Biochemist: A phenylalanine sits on one helix of this site, between an aspartate and a nearby tyrosine and glutamate. It belongs to our target, a bacterial type IV restriction endonuclease Mrr domain-containing protein.

The target sequence is: MTTLATPQKETDQKFKDTDQQIKEMSQATDIKIKEVSVRISKLGGCLADFIKYELRPAAVRLFRERGIDVHEVHQNIIAKRDGESLELDLLVVNDTDTVAVECKSNLSIDDVNEHLERLGKLKRLLPRYADSCVYAAVAGMVIPSHVAAYAIRKGLFVIGQNGDDLSLLNDVSFNPICW

The starting minibinder is: QRELFFSPSFLERLVRRLRRRFSDEEIARMAREVQRDVAREGAVADDDNAEFFRFLRFFLERILEVLAERSRRAA

Co-folded model of the target and the binder:
């Protein structure tokens, strides 16, 4: 860049003003793009919370229909022990059985795999359930059919909405895995 | 094949939960903002997210209808 006399100073200031405007537009665009992602993400969180709230009163009915005579619902379980941690939306229990439930707005294969990982460490982090039969469920506002099929193959209950209420998507012949 | 519809009871329960934190006007404003975002991102969504964006588009329209009905009754 070659610097010029007084007219160049005015030209240089115009370039600086233009550069500042471009930078401000770029930052505004980045903020808008992030706000779009953030707003959709926040709505997803609200939908997941709504599913969890709706499932609290329904969970006992749904699992009893499948022969698991649960009678307590615990929510927002957090455990941390020996460098490991576990967070779980719902734990639906009786004296001998437990159903660990995770709720999502848009259920994904990754969500199912994360829940399977959770189940693999559940008894270690919550030893009061070490002698329980631990079943598992995933719930979603939207559950693509291939994700539901995957979760069912992995031995999970799958809970979806039918526009009116929550229901199990597993057929009547489904046998859950005990962990 | 699932149908995209929601009962009035389902929608009212969801709106009631949102109203614990937001006014009806705030919910309507947020719904319109998200509706525009969903239209843009839904147009380019991959197959894994396409059903979710279709659900969001339908869901947000229904929420706005519920809020508009409530406003007419209050007037």
């Amino acid at each position: 860049m070659t610097t010029l006399a007084t007219p160049q100073k005015e030209t240089d200031q115009k370039f600086k003003d233009t550069d500042q405007q471009i930078k401000e537009m770029s930052q505004a665009t980045d903020i808008k793009i992030k706000e779009v992602s953030v707003r959709i993400s926040k709505l997803g969180g609200c939908l997941a919370d709504f599913i969890k709230y709706e499932l609290r009163p329904a969970a006992v009915r749904l699992f009893r229909e499948r022969g698991i005579d649960v009678h307590e619902v615990h929510q927002n379980i957090i455990a941390k022990r020996d460098g490991e941690s576990l967070e779980l939306d719902l734990l639906v229990v009786n004296d001998t059985d437990t159903v660990a439930v995770e709720c999502k707005s848009n259920l994904s294969i990754d969500d199912v795999n994360e829940h399977l990982e959770r189940l693999g460490k559940l008894k270690r982090l919550l030893p009061r359930y070490a002698d329980s039969c631990v079943y598992a469920a995933v719930a979603g506002m939207v559950i693509p059919s291939h994700v539901a099929a995957y979760a069912i193959r992995k031995g999970l209950f799958v809970i979806g909405q039918n526009g009116d209420d929550l229901s199990l998507l597993n057929d009547v012949s489904f046998n859950p895995i005990c962990w | 094949q699932r149908e995209l519809f929601f009962s009035p009871s389902f929608l009212e329960r969801l709106v009631r939960r949102l109203r614990r934190r937001f006014s009806d006007e705030e919910i309507a404003r947020m719904a319109r903002e998200v509706q525009r975002d969903v239209a843009r991102e839904g147009a380019v969504a991959d197959d894994d997210n396409a059903e979710f964006f279709r659900f969001l588009r339908f869901f947000l329209e229904r929420i706005l209808e519920v809020l508009a009905e409530r406003s007419r009754r209050a007037a």

How does that phenylalanine meet the binder?

Structural biologist: It is target F50, and it lies against F10, R13, L14 and R17 of the binder's first helix. The second helix covers target V36, R39 and I40, while the third reaches target L43, L47 and the loops around N106 and V142. All structures and binding changes here are computed predictions, not observations.

Biochemist: With the starting binder as the incumbent, what does R17Y/E51S do?

Structural biologist: It is predicted to be tolerated, with no real gain, so the incumbent stays. In the first helix, Y17 keeps the arginine's contacts with target F50 and Y53 and adds D49. In the third, S51 only grazes target V142, and binder S7 also loses its backbone hydrogen bond to target G163. Gains and losses may cancel.

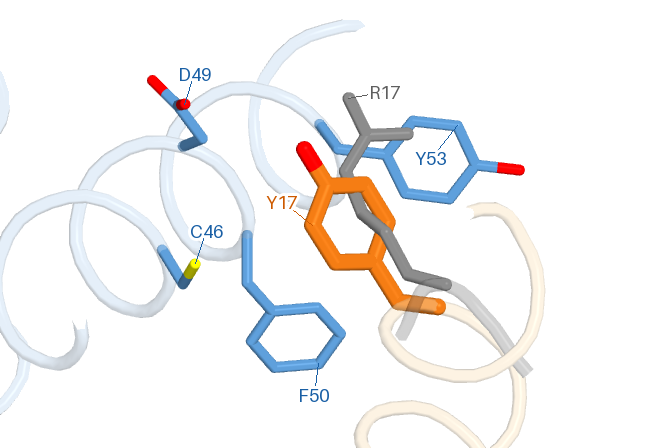
R17Y beside target D49, F50 and Y53, with the old side chain gray, the new one orange and target residues blue. Here and below, any dashes link polar atoms that lie close in one sampled model; the text follows the consensus of the predictions, so the two can differ.

Biochemist: What about S7R/F53K?

Structural biologist: That variant is inferior by the score. In the binder's opening loop, R7 keeps the backbone bond to target G163 but loses serine's hydrogen bond to D164. In the third helix, K53 gives up the phenylalanine's packing on target I40, a poor partner for a charge. Either loss could be responsible.

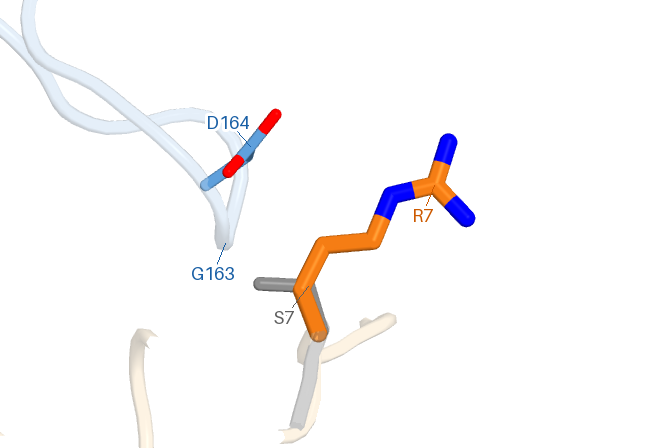
S7R with target G163 and D164.

Biochemist: And S7L/F53M at the same positions?

Structural biologist: The pair is predicted to weaken binding greatly. M53 still touches target I40, but L7 rests against target D164 without hydrogen bonding to it or to G163. Leucine has no hydroxyl to offer, which may matter, though the methionine could contribute too.

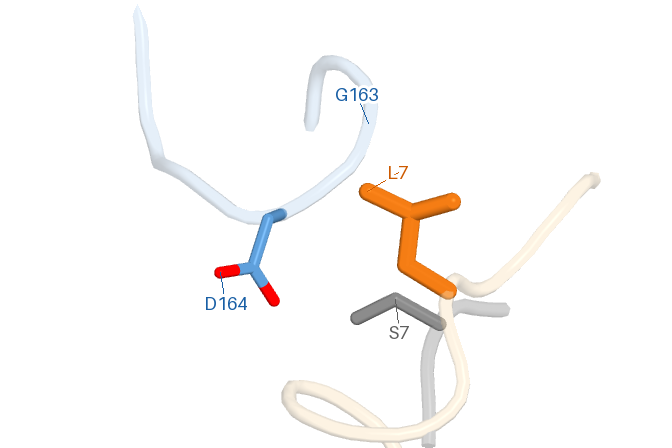
S7L with target G163 and D164.

Biochemist: How does F6K/R13M fare?

Structural biologist: It is predicted to be severely damaging, and no reliable pose emerges. Binder F6 only brushes target Q161 and G163 in the incumbent. Binder R13 does much more, lying on target F50, forming a salt bridge with E54 and hydrogen bonding to the D164 backbone. Methionine cannot supply those polar interactions.

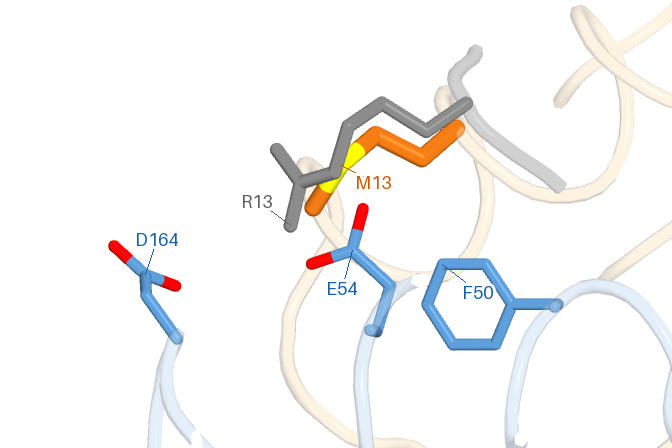
R13M with target F50, E54 and D164.

Biochemist: Suppose the pairing is R13M/E51K.

Structural biologist: That is far inferior by the score, again with an uncertain placement. Besides removing the arginine, it reverses the charge beside target V142. Suspicion falls on the shared R13M, but neither pair isolates it.

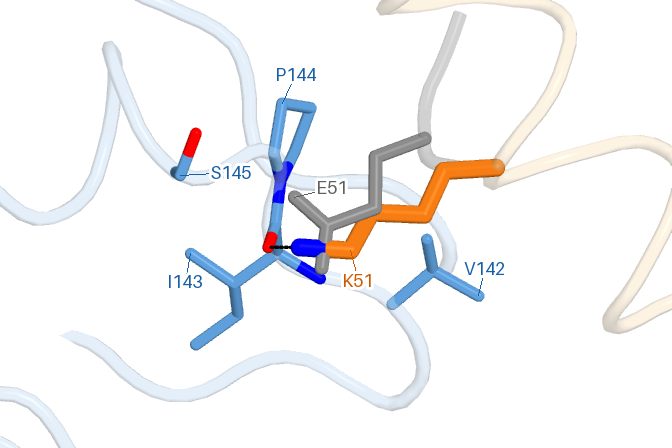
E51K with target V142, P144 and S145.

Biochemist: What does R13H do alone?

Structural biologist: By itself it is predicted to weaken binding sharply, and the model cannot settle on a pose. Histidine is shorter and mostly neutral, so it probably cannot span target E54 and the D164 backbone. A need for arginine's reach and charge would fit the methionine variants too.

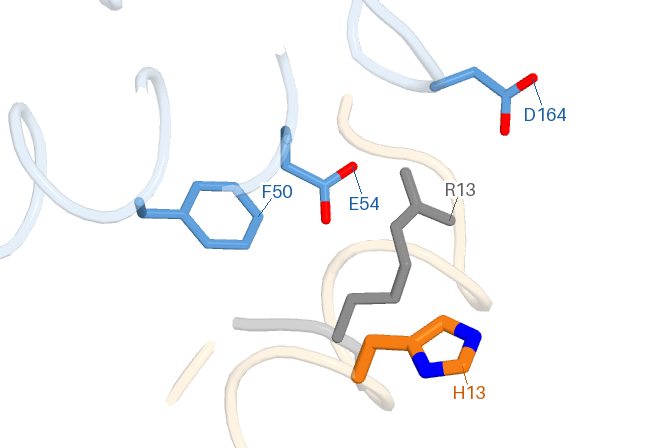
R13H, laid onto the earlier design's pose, with target F50, E54 and D164.

Biochemist: What happens with F52L/L56S in the third helix?

Structural biologist: The prediction is that it is very damaging, with no trustworthy pose to inspect. In the incumbent, F52 nestles against target S105, N106 and V142, and L56 meets target L43. Both side chains shrink, plausibly removing hydrophobic packing, but their effects cannot be separated.

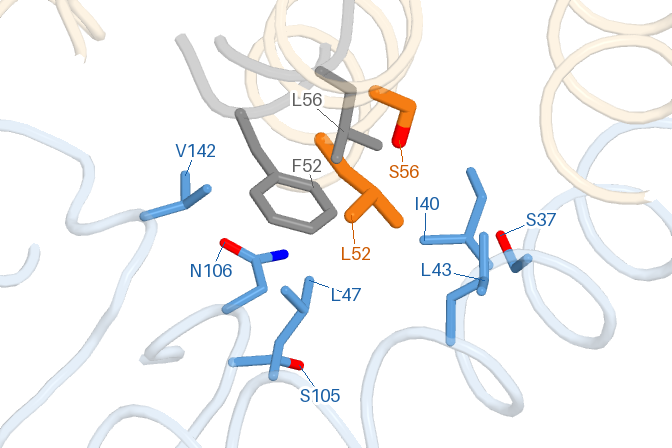
F52L/L56S with target L43, S105, N106 and V142.

Biochemist: And L4Q, in the opening loop?

Structural biologist: It is inferior by the score. Neither leucine nor glutamine makes lasting contact with the target, so the contacts leave this unexplained.

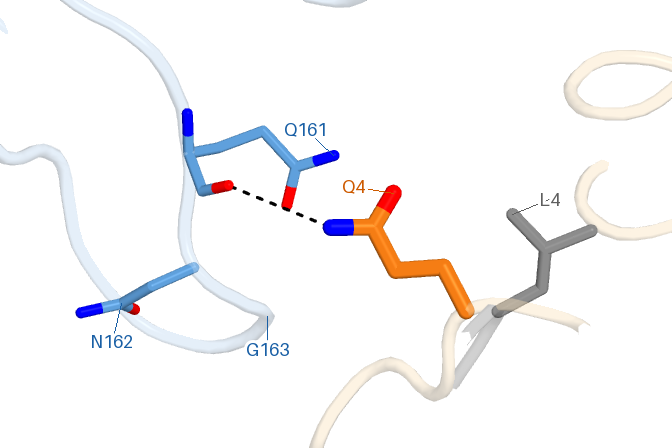
L4Q near target Q161, N162 and G163.

Biochemist: How about E51D?

Structural biologist: This substitution is predicted to leave binding essentially unchanged, and it is not kept. The shorter aspartate only skims target V142, P144 and S145. As with the serine variant, glutamate's packing on V142 appears dispensable.

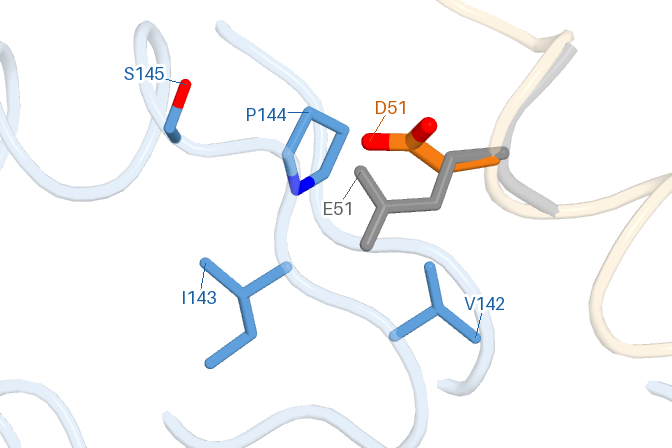
E51D with target V142, P144 and S145.

Biochemist: What comes of F6W/L56N?

Structural biologist: It is much inferior by the score. W6 now reaches target M141, V142 and Q161, while N56 leaves target L43 to touch V142 and hydrogen bond with N106. However, the binder shifts, and its S7 backbone bond to target G163 and N49 bond to target N106 disappear. New contacts need not compensate for a disturbed fit.

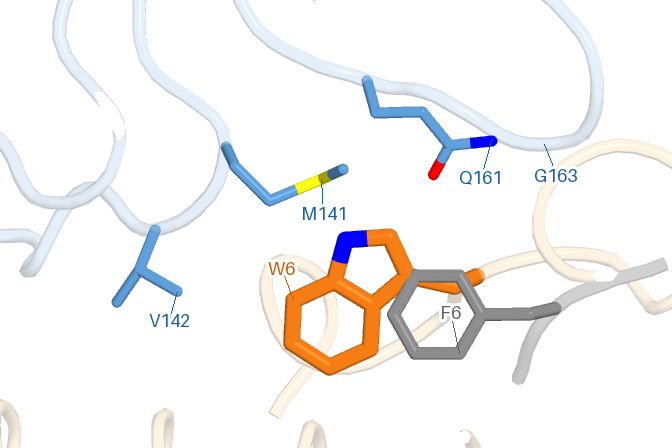
F6W with target M141, V142, Q161 and G163.

Biochemist: And S7M/F52I?

Structural biologist: That combination is predicted to weaken binding heavily, leaving the pose in doubt. It removes the hydroxyl beside target D164 and the ring against target S105, N106 and V142. Earlier losing pairs also alter each position, but that does not divide the blame.

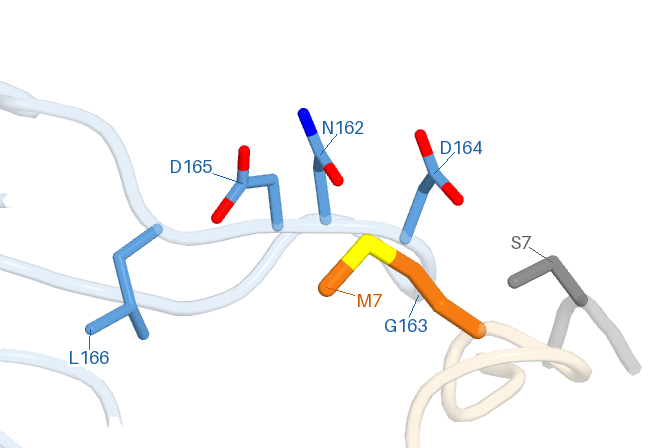
S7M, laid onto the earlier design's pose, with target G163 and D164.

Biochemist: What does F6N do?

Structural biologist: It is predicted to be damaging. N6 loses even the phenylalanine's light touch on the target, and binder S7 and F10 lose their backbone bond and packing, respectively, with target G163. The ring may help position the binder's loop.

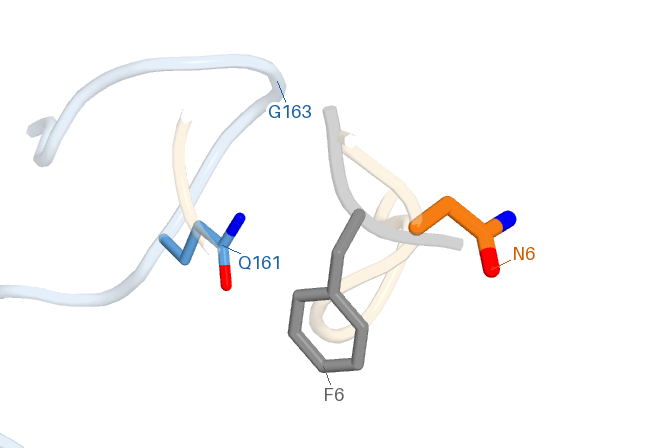
F6N with target Q161 and G163.

Biochemist: How does F52Y compare?

Structural biologist: It is predicted to strengthen binding and becomes the incumbent. Y52 preserves the ring's packing on target S105, N106 and V142 and adds a hydrogen bond to S105. A hydroxyl seems well suited to this partly polar patch. Elsewhere, binder F5 gains contact with target G163, and binder V34 with target L43.

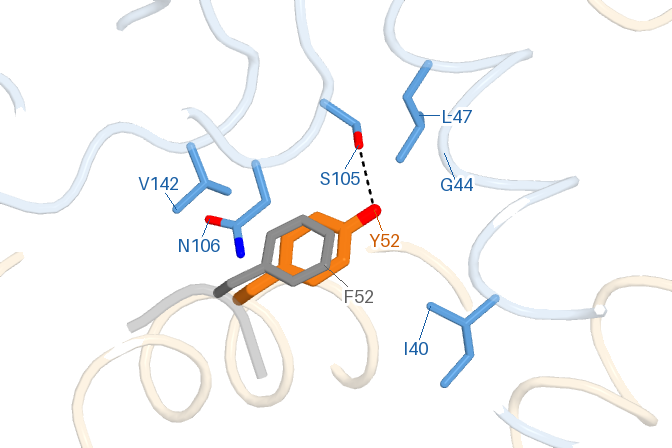
F52Y with target S105, N106 and V142.

Biochemist: With Y52 carried forward, what about F59Y?

Structural biologist: This one is far inferior by the score. In the third helix, F59 lies on target L43 and L47, whereas Y59 contacts M141 instead. Binder S7 also loses its hydrogen bonds to target G163. The leucines offer a hydroxyl no partner, which may explain why the same chemical change fares differently here.

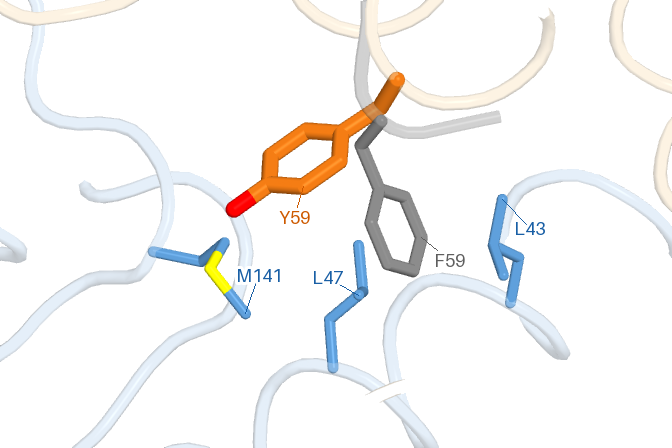
F59Y with target L43, L47 and M141.

Biochemist: And F6H on that incumbent?

Structural biologist: It is predicted to weaken binding. F6 rests on target G163 in this incumbent, but H6 makes no persistent contact. Binder F5, S7 and F10 also lose interactions with G163, despite added packing on target I40, L43 and L47. This resembles the asparagine result, suggesting that a polar residue supports the loop poorly.

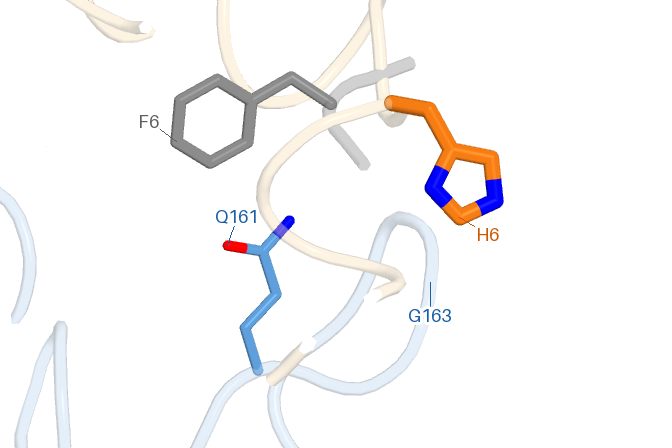
F6H with target Q161 and G163.

Biochemist: What does L14A/R17F do?

Structural biologist: It is predicted to be advantageous and replaces the incumbent. A14 still touches target F50, while F17 packs against target D49, F50 and Y53. Binder F10, R20 and L60 gain contacts with target M141, Y53 and L43, respectively, although binder N49's bond to target N106 is among the losses. Alanine may make room for the ring to settle among the target's aromatics, but neither substitution can be credited alone.

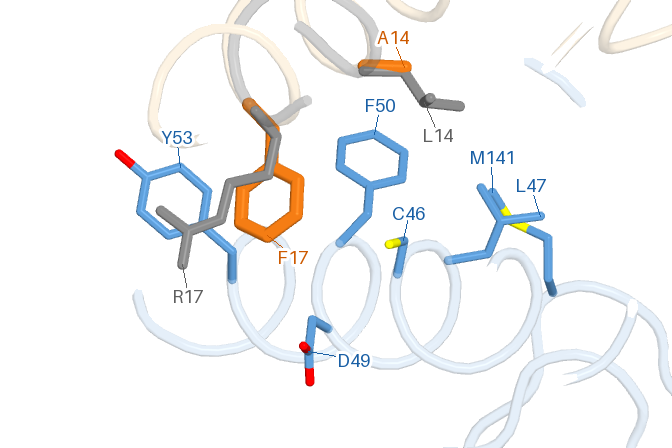
L14A/R17F with target D49, F50 and Y53.

Biochemist: Which design is best overall?

Structural biologist: The one carrying L14A/R17F/F52Y. It is far superior to the start by the score, with a confidently modelled interface.

Its sequence is: QRELFFSPSFLERAVRFLRRRFSDEEIARMAREVQRDVAREGAVADDDNAEYFRFLRFFLERILEVLAERSRRAA

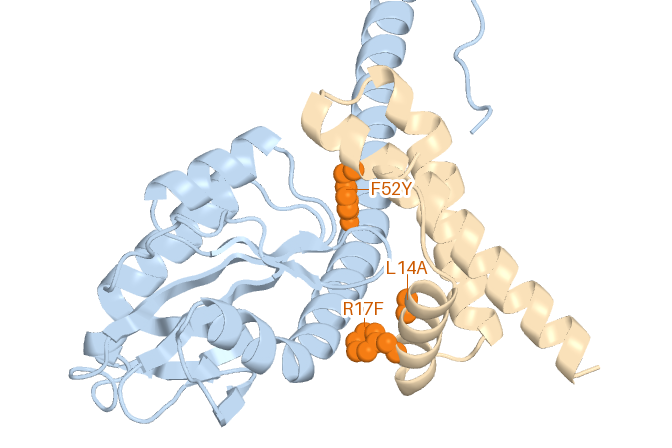
The final complex, with the target pale blue, the binder pale orange and side chains that differ from the start as orange spheres.

Biochemist: So what does this target want from a binder?

Structural biologist: The predictions favor arginine at binder position 13, linking target F50, E54 and the D164 backbone, and tyrosine at 52, packing while hydrogen bonding to target S105. Around target F50, they favor F10 together with the A14/F17 pair. The best design also retains S7 for hydrogen bonds to target G163 and D164, D37 for a salt bridge to target R39, and F53, F55, F59 and L60 against target I40, L43, M141 and V142.

Binder position 51 seems to accept smaller side chains. The predictions argue against replacing R13, putting polar residues at 4 or 6, or adding a hydroxyl at 59. On the weaker evidence of paired substitutions, they also disfavor bulky residues at 7, aliphatic ones at 52 and small polar ones at 56.